The binder came to cover a surface of the transcription elongation factor GreA from Turicibacter that is built from several strands, their neighboring loops and a short stretch of helix. Every structure and outcome described here reflects how a computer model saw the interface, and none was measured at the bench.

Target sequence: MKEKQQHLTLEGIKKFQDELDHLQQVRMEEIKVKLQEARAQGDLSENAEYDAAREEQAMVYERIQELQYILKNAVVIESDENSEVITIGSTVSYQEEETDEQMTYKIVGSAEANPFEAKISNESPIAQALMGKRVGDVAMVSTPKGIVTVVILDVQ

Starting minibinder, 67 residues: QRDLRRALRRFLERIGDSESSQRSPLRFLSEDEVRRFLREFRRLVENEEEARILRRMERIWEELRRR

Co-folded model of the target and the binder:
């Protein structure tokens, strides 16, 4: 199995390391206590609480393994604060031509991507269309429903 | 967890008024990104309001996948 490089900002590496530490040091201990208390209360005949804790344990373990993989394969990306050219690590503001809606996203590696935090993967259609462009440029984004034109307003 | 839920609410405000896949921010994301984000949202759902929002996002995504 080939291991895939995980492009991360320094902020992303710290965040994932903090999450991993929290899962290992705090969450697993909390689940251990939940399992002990569920067993003590009614043996396993009151199984819903025990079953839920077991499911939670499995989910936490899976996340721990995922984070360990990401961090093992991490490659640091650094933003160039003085660059006018959009690269991975850039924060880009753009406006959709037809709707005048403005959006701001940070372009990051796939592992760090999270639209809830305004971070998009460098592999996403919007990031691909923006890559290499400058303020004032027009980019054409291929979407499932057709081509959308955006104008780049700011790059940081 | 509080910062993530705050970000979730802001994101939902951006897509919450859209009934159409044509205007959804999801159209700008890769299929893998959307699947991962929906999976993470499912882990965060704590109430029926959030569950309804998740179902709406899933519906919008299914519409985007159709031609």
């Amino acid at each position: 199995m080939k291991e895939k490089q995980q492009h991360l900002t320094l902020e992303g590496i710290k965040k994932f390391q903090d999450e991993l530490d929290h899962l290992q040091q705090v969450r697993m201990e909390e689940i251990k206590v939940k399992l002990q208390e569920a067993r003590a209360q009614g043996d396993l005949s009151e199984n819903a609480e025990y079953d839920a804790a077991r499911e939670e344990q499995a989910m936490v373990y899976e996340r721990i393994q995922e984070l360990q993989y990401i961090l093992k394969n991490a490659v640091v990306i650094e933003s160039d604060e003085n660059s006018e050219v959009i690269t991975i690590g850039s924060t880009v503001s753009y406006q959709e031509e037809e709707t005048d809606e403005q959006m701001t996203y940070k372009i990051v590696g796939s592992a760090e991507a999270n639209p809830f935090e305004a971070k998009i993967s460098n592999e996403s259609p919007i990031a691909q269309a923006l890559m290499g462009k400058r303020v004032g440029d027009v980019a054409m984004v291929s979407t499932p429903k057709g081509i959308v034109t955006v104008v780049i307003l700011d790059v940081q | 967890q509080r910062d993530l839920r705050r970000a979730l609410r802001r994101f939902l405000e951006r897509i919450g008024d859209s009934e159409s896949s044509q205007r959804s921010p999801l159209r700008f994301l890769s299929e893998d990104e959307v699947r991962r984000f929906l999976r993470e949202f499912r882990r965060l759902v704590e109430n029926e309001e959030e569950a309804r929002i998740l179902r709406r996002m899933e519906r919008i995504w299914e519409e985007l996948r159709r031609r």

A script chose the changes. Each mutant was built on and compared with the current lead, the best design up to that point.

E63Q, in the binder's fourth helix, was predicted to bind more weakly than the start and was dropped. It removed a negative charge, but neither design could be placed reliably on the target, so no contact explained the result.

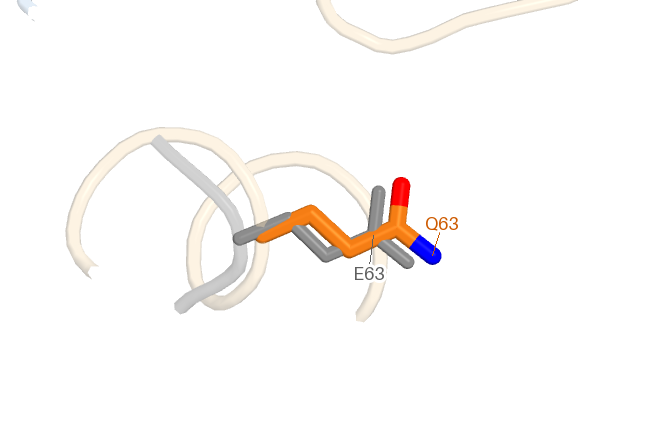
E63Q is shown with the old side chain in gray and the new in orange; target residues, blue in close-ups, are too distant to appear here. Here and below, any dashes link polar atoms that lie close in one sampled model; the text follows the consensus of the predictions, so the two can differ.

S20T, in the second helix, gave a better predicted binder and became the current lead. Threonine kept the hydroxyl and added a methyl group. It made no consistent contact with the target, and the start offered no reliable placement for comparison, so the cause remained unclear.

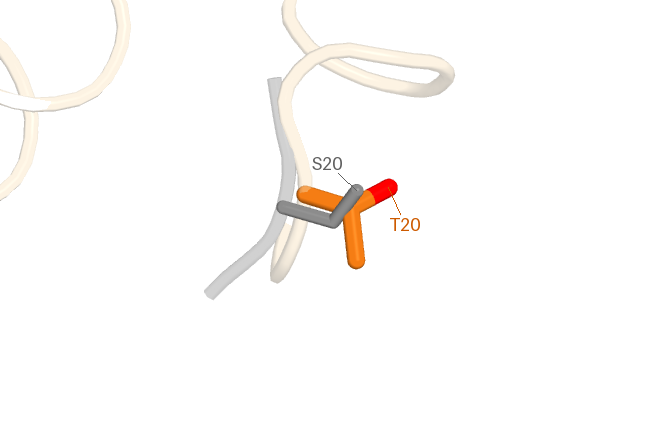
S20T is shown with no target residue near enough to draw.

I15F+S18R was computed to be favorable, and both changes were kept. Neither loop position had engaged the target steadily before. Now F15 rested against target M103, and R18 formed a salt bridge with target E101. An aromatic ring suits methionine's flexible, nonpolar side chain, and arginine complements a carboxylate, so either or both could have helped.

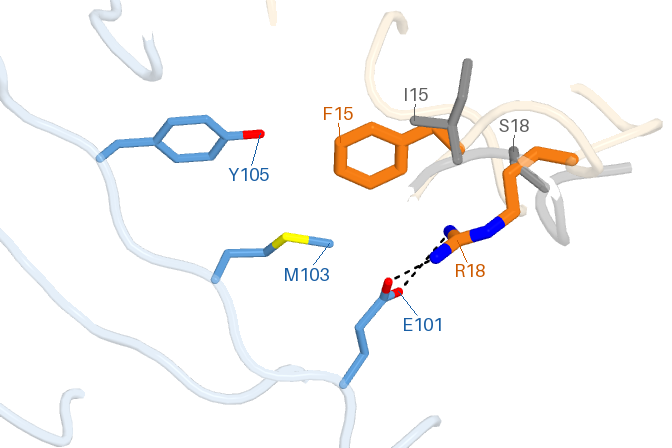
I15F+S18R is shown with target E101, M103 and Y105.

Predicted affinity was higher with P25L, which joined the current lead. Proline in the second helix had only grazed target Y105, whereas leucine packed against it. The longer nonpolar side chain probably fitted the tyrosine better, and removing proline may have let the helix adjust. Elsewhere, binder T20 and S21 gained contacts with target E101, and binder S24 hydrogen-bonded to target E96, while binder E63 and L64 lost their hold on target K145 and P144, respectively.

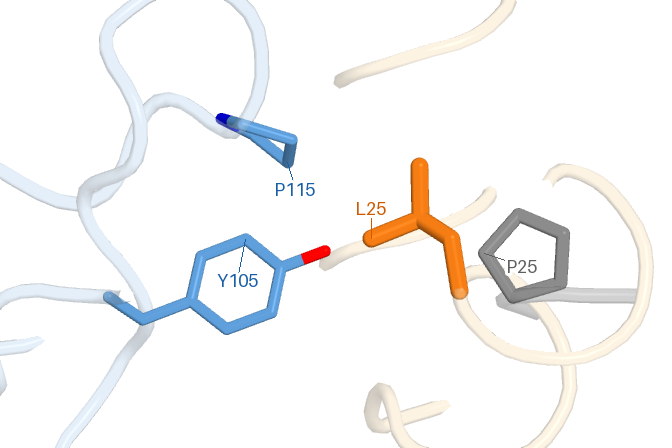
P25L is shown beside target Y105 and P115.

L4E+L12V+S21A was predicted to bind more tightly and was carried forward whole. In the first helix, L4 had brushed target N114 and E117, while E4 made no lasting contact, nor did either residue at position 12. In the second helix, A21 gave up serine's hydrogen bond to target E101 and only skimmed E101 and M103. Binder E33 shifted from target S121 to S124, and binder A7 left target F116. These contacts did not readily explain the gain or single out one change.

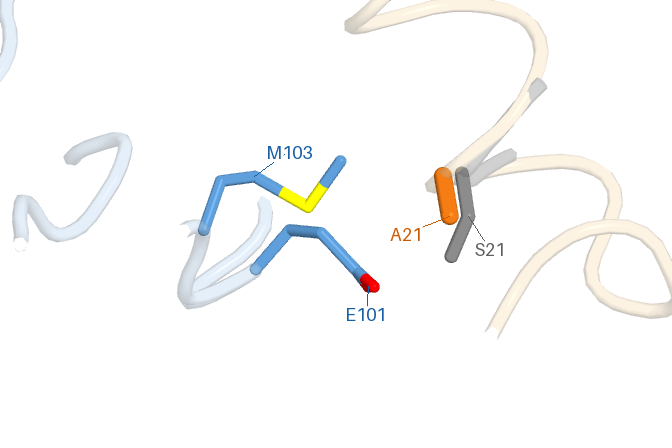
S21A is shown near target E101 and M103.

R56M+R66S+R67Q made a poorer predicted binder and was discarded. Position 56, in the fourth helix, had no stable target contact either way. In the binder's tail, S66 lost the backbone hydrogen bond that R66 had made to target K145, while Q67 lay more fully against that lysine. The lost bond or the removal of three positive charges might have been responsible.

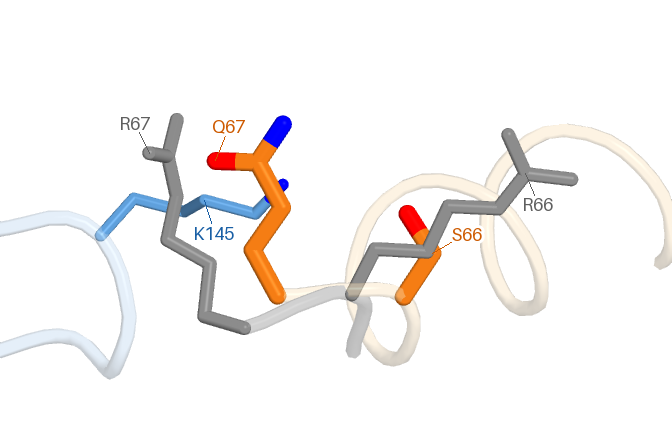
R66S+R67Q is shown with target K145.

R66S alone left predicted affinity about the same, and the current lead stood. This time serine preserved the hydrogen bond to target K145, plausibly because a backbone bond needs no particular side chain. The preceding loss therefore seemed to require R56M, R67Q or a combined effect.

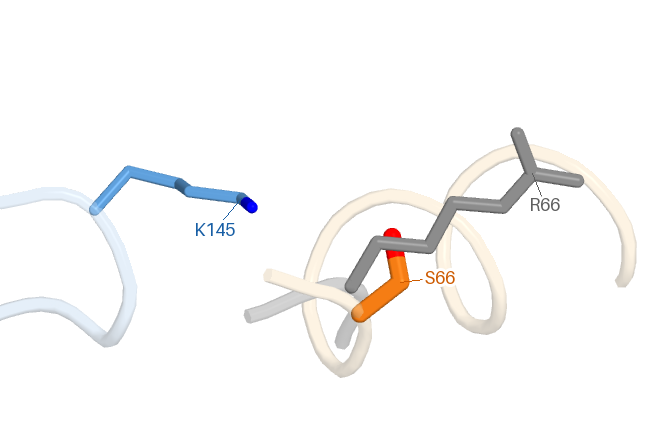
R66S is shown next to target K145.

E62R+R65M was computed to be roughly neutral and was not adopted. Neither fourth-helix position had touched the target consistently. R62 still did not, while M65 settled against target P144. Methionine on proline is a reasonable nonpolar pairing, but it brought no evident net benefit.

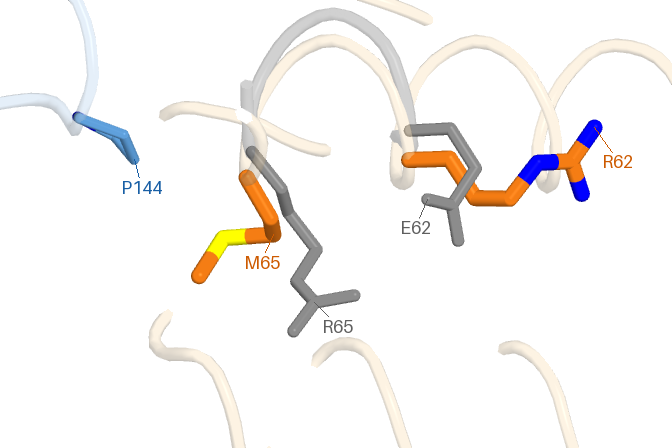
E62R+R65M is shown with target P144.

G16A+R65M was predicted to bind about as tightly as the current lead, which stayed in place. M65 again reached target P144, and loop position 16 found no regular partner as glycine or alanine. Any stiffening of the binder's loop by alanine did not show in the outcome.

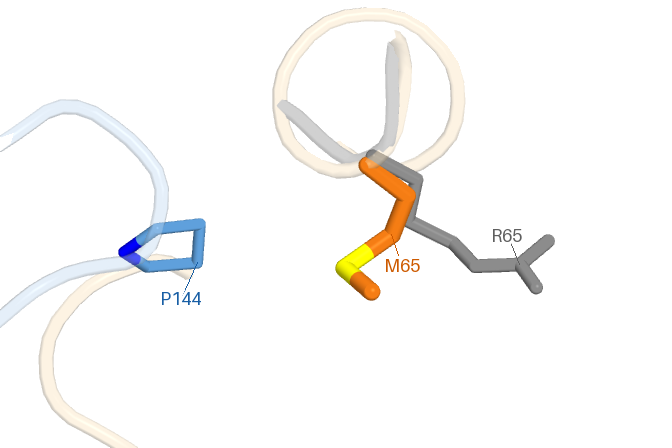
R65M is shown beside target P144.

With F11I+E63P, predicted affinity was far lower, and the mutant was rejected. I11, in the first helix, still packed on target F116, but without an aromatic ring. P63, like the glutamate before it, only grazed target K145. Binder R66 lost its hydrogen bond to that lysine, binder E33 moved from target S124 back to S121, and binder T20 reached target T99. Proline may have distorted the fourth helix, and isoleucine may have matched F116 less well, but the two effects were not separated.

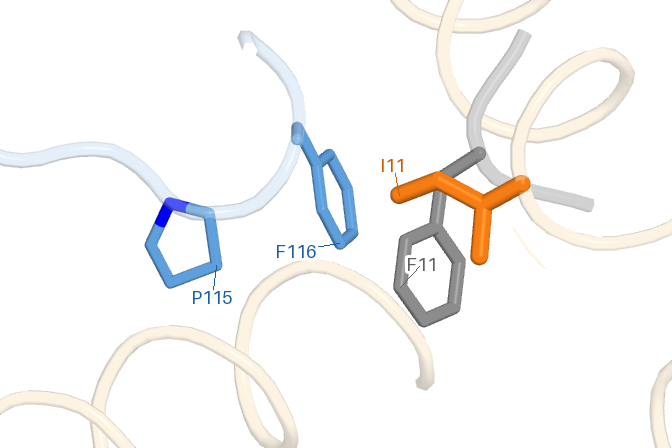
F11I is shown with target P115 and F116.

T20E+L25F was computed to be unfavorable and was set aside. T20 had both hydrogen-bonded to and packed against target E101. E20 lay against target T99 and E101 without that bond, placing one acid beside another. F25 met the same target residues as leucine, Y105 and P115, so its extra bulk found no new partner. The lost bond, charge repulsion or crowding could each have contributed.

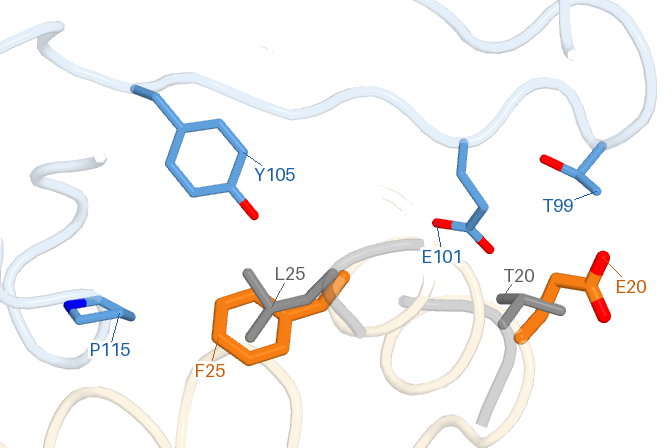
T20E+L25F is shown among target T99, E101, Y105 and P115.

D3E+E40S+R67Q made little difference to predicted binding and was not kept. Position 3, in the first helix, gained no firm contact, and position 67 still only brushed target K145. In the third helix, serine packed on target F116 as glutamate had, suggesting some tolerance at position 40, while binder E33 traded target S124 for S121.

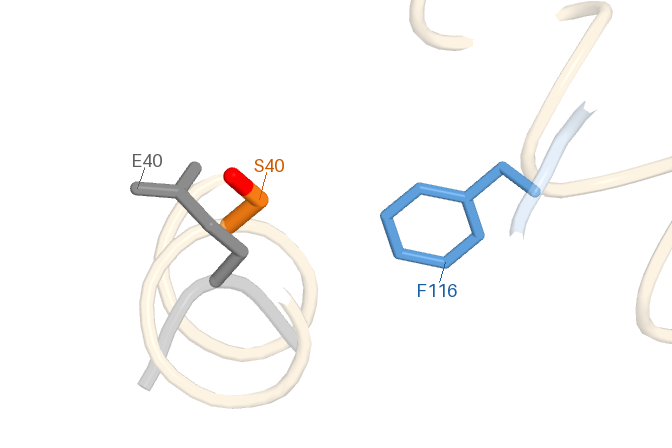
E40S is shown next to target F116.

D3E by itself was computed to be about neutral, so the current lead retained aspartate. The change lengthened the side chain by one carbon and preserved its charge, and neither version engaged the target steadily.

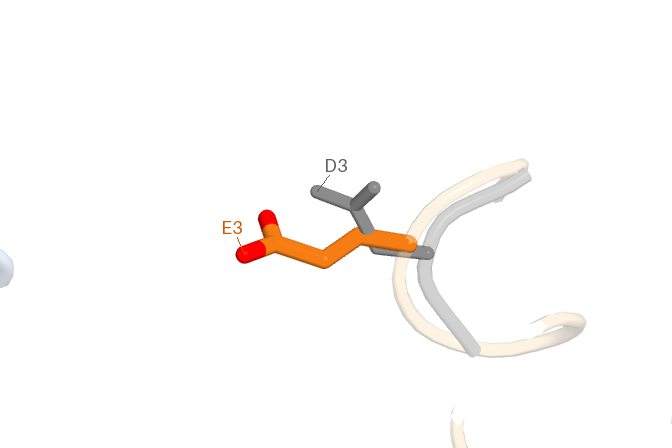
D3E is shown with no target residue within drawing range.

A21E+F28V was predicted to bind more weakly and was dropped. F28, in the second helix, had nestled among target Y94, I126, V141, T143, V148 and V150. Valine kept only the packing and backbone-to-backbone hydrogen bond with I126, probably leaving this largely nonpolar pocket underfilled. E21 packed on target M103 but brought its negative charge close to target E101, which lost its salt bridge with binder R18 and its hydrogen bond with binder T20. Binder R27 gained a salt bridge to target E98 and left target T143. Both changes were plausible causes, and neither was tested alone.

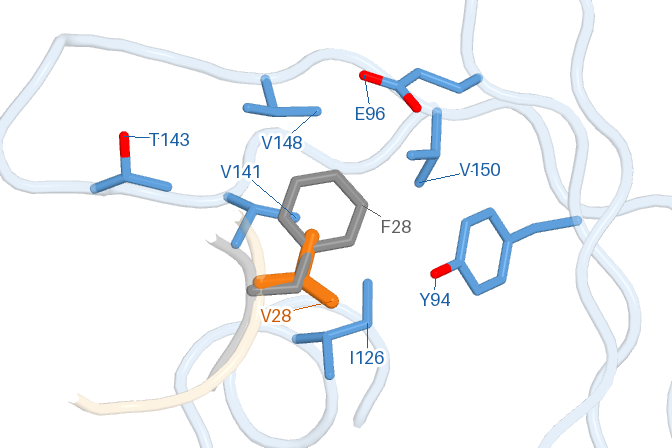
F28V is shown with target residues including Y94, I126, V141, T143, V148 and V150.

For G16A alone, predicted affinity was essentially unchanged, and glycine stayed. Neither residue held a contact with the target, and the loop apparently accommodated the extra methyl group without profiting from it.

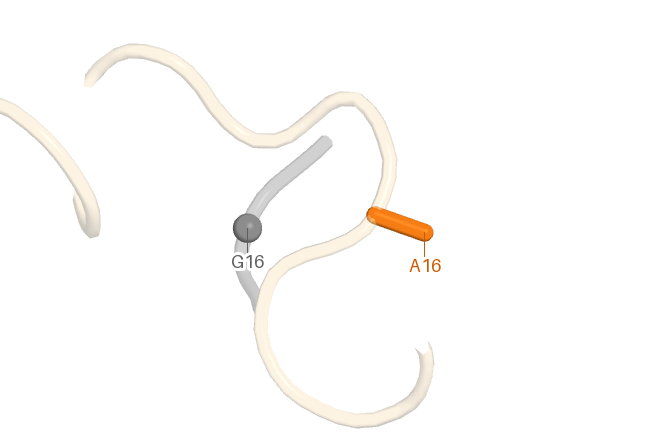
G16A is shown with no target residue close enough to include.

R65M alone was neither a better nor a poorer predicted binder and was not taken up. Methionine lay against target P144, where arginine had made no lasting contact, and binder R14 gained a hydrogen bond to the backbone of target F116. As in both paired mutants containing R65M, added contact did not translate into higher predicted affinity.

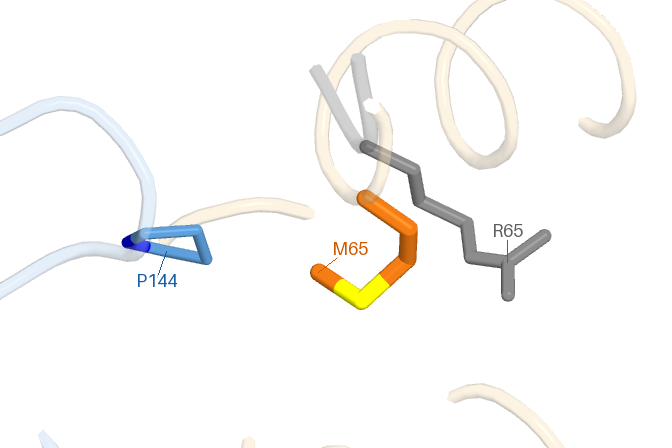
R65M is shown against target P144.

The best design overall carried L4E+L12V+I15F+S18R+T at position 20 in place of serine, together with S21A+P25L. It was a far better predicted binder than the start, and its interface was modelled with confidence.

Final sequence: QRDERRALRRFVERFGDRETAQRSLLRFLSEDEVRRFLREFRRLVENEEEARILRRMERIWEELRRR

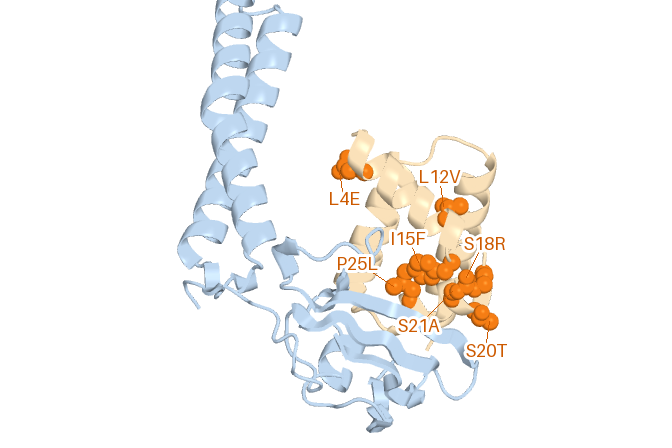
The whole final complex is shown with the target in pale blue, the binder in pale orange and the side chains that differ from the start as orange spheres.

The predictions favored a binder that set nonpolar side chains into the target's hydrophobic patches: a large aromatic residue at position 28 for the pocket around target Y94 and I126, and leucine at 25 against target Y105 and P115. Binder L8, F11, F37, E40 and F41 gathered around target F116, binder L29 covered target P115 and I120, and binder F15 met target M103, although none of these was varied alone.

Along the target's acidic edge, the favored partners were positive charges and small hydroxyl-bearing side chains: binder R18 and T20 for target E101, and binder S24 and R27 for target E96. Alanine sufficed at binder position 21, while the changes tried at 3, 16, 65 and 66 offered no predicted gain. The features to avoid, each inferred from mutants with more than one change, were acids at 20 or 21 beside target E101, smaller aliphatic residues replacing F11 or F28, possibly extra bulk at 25, and proline within the fourth helix.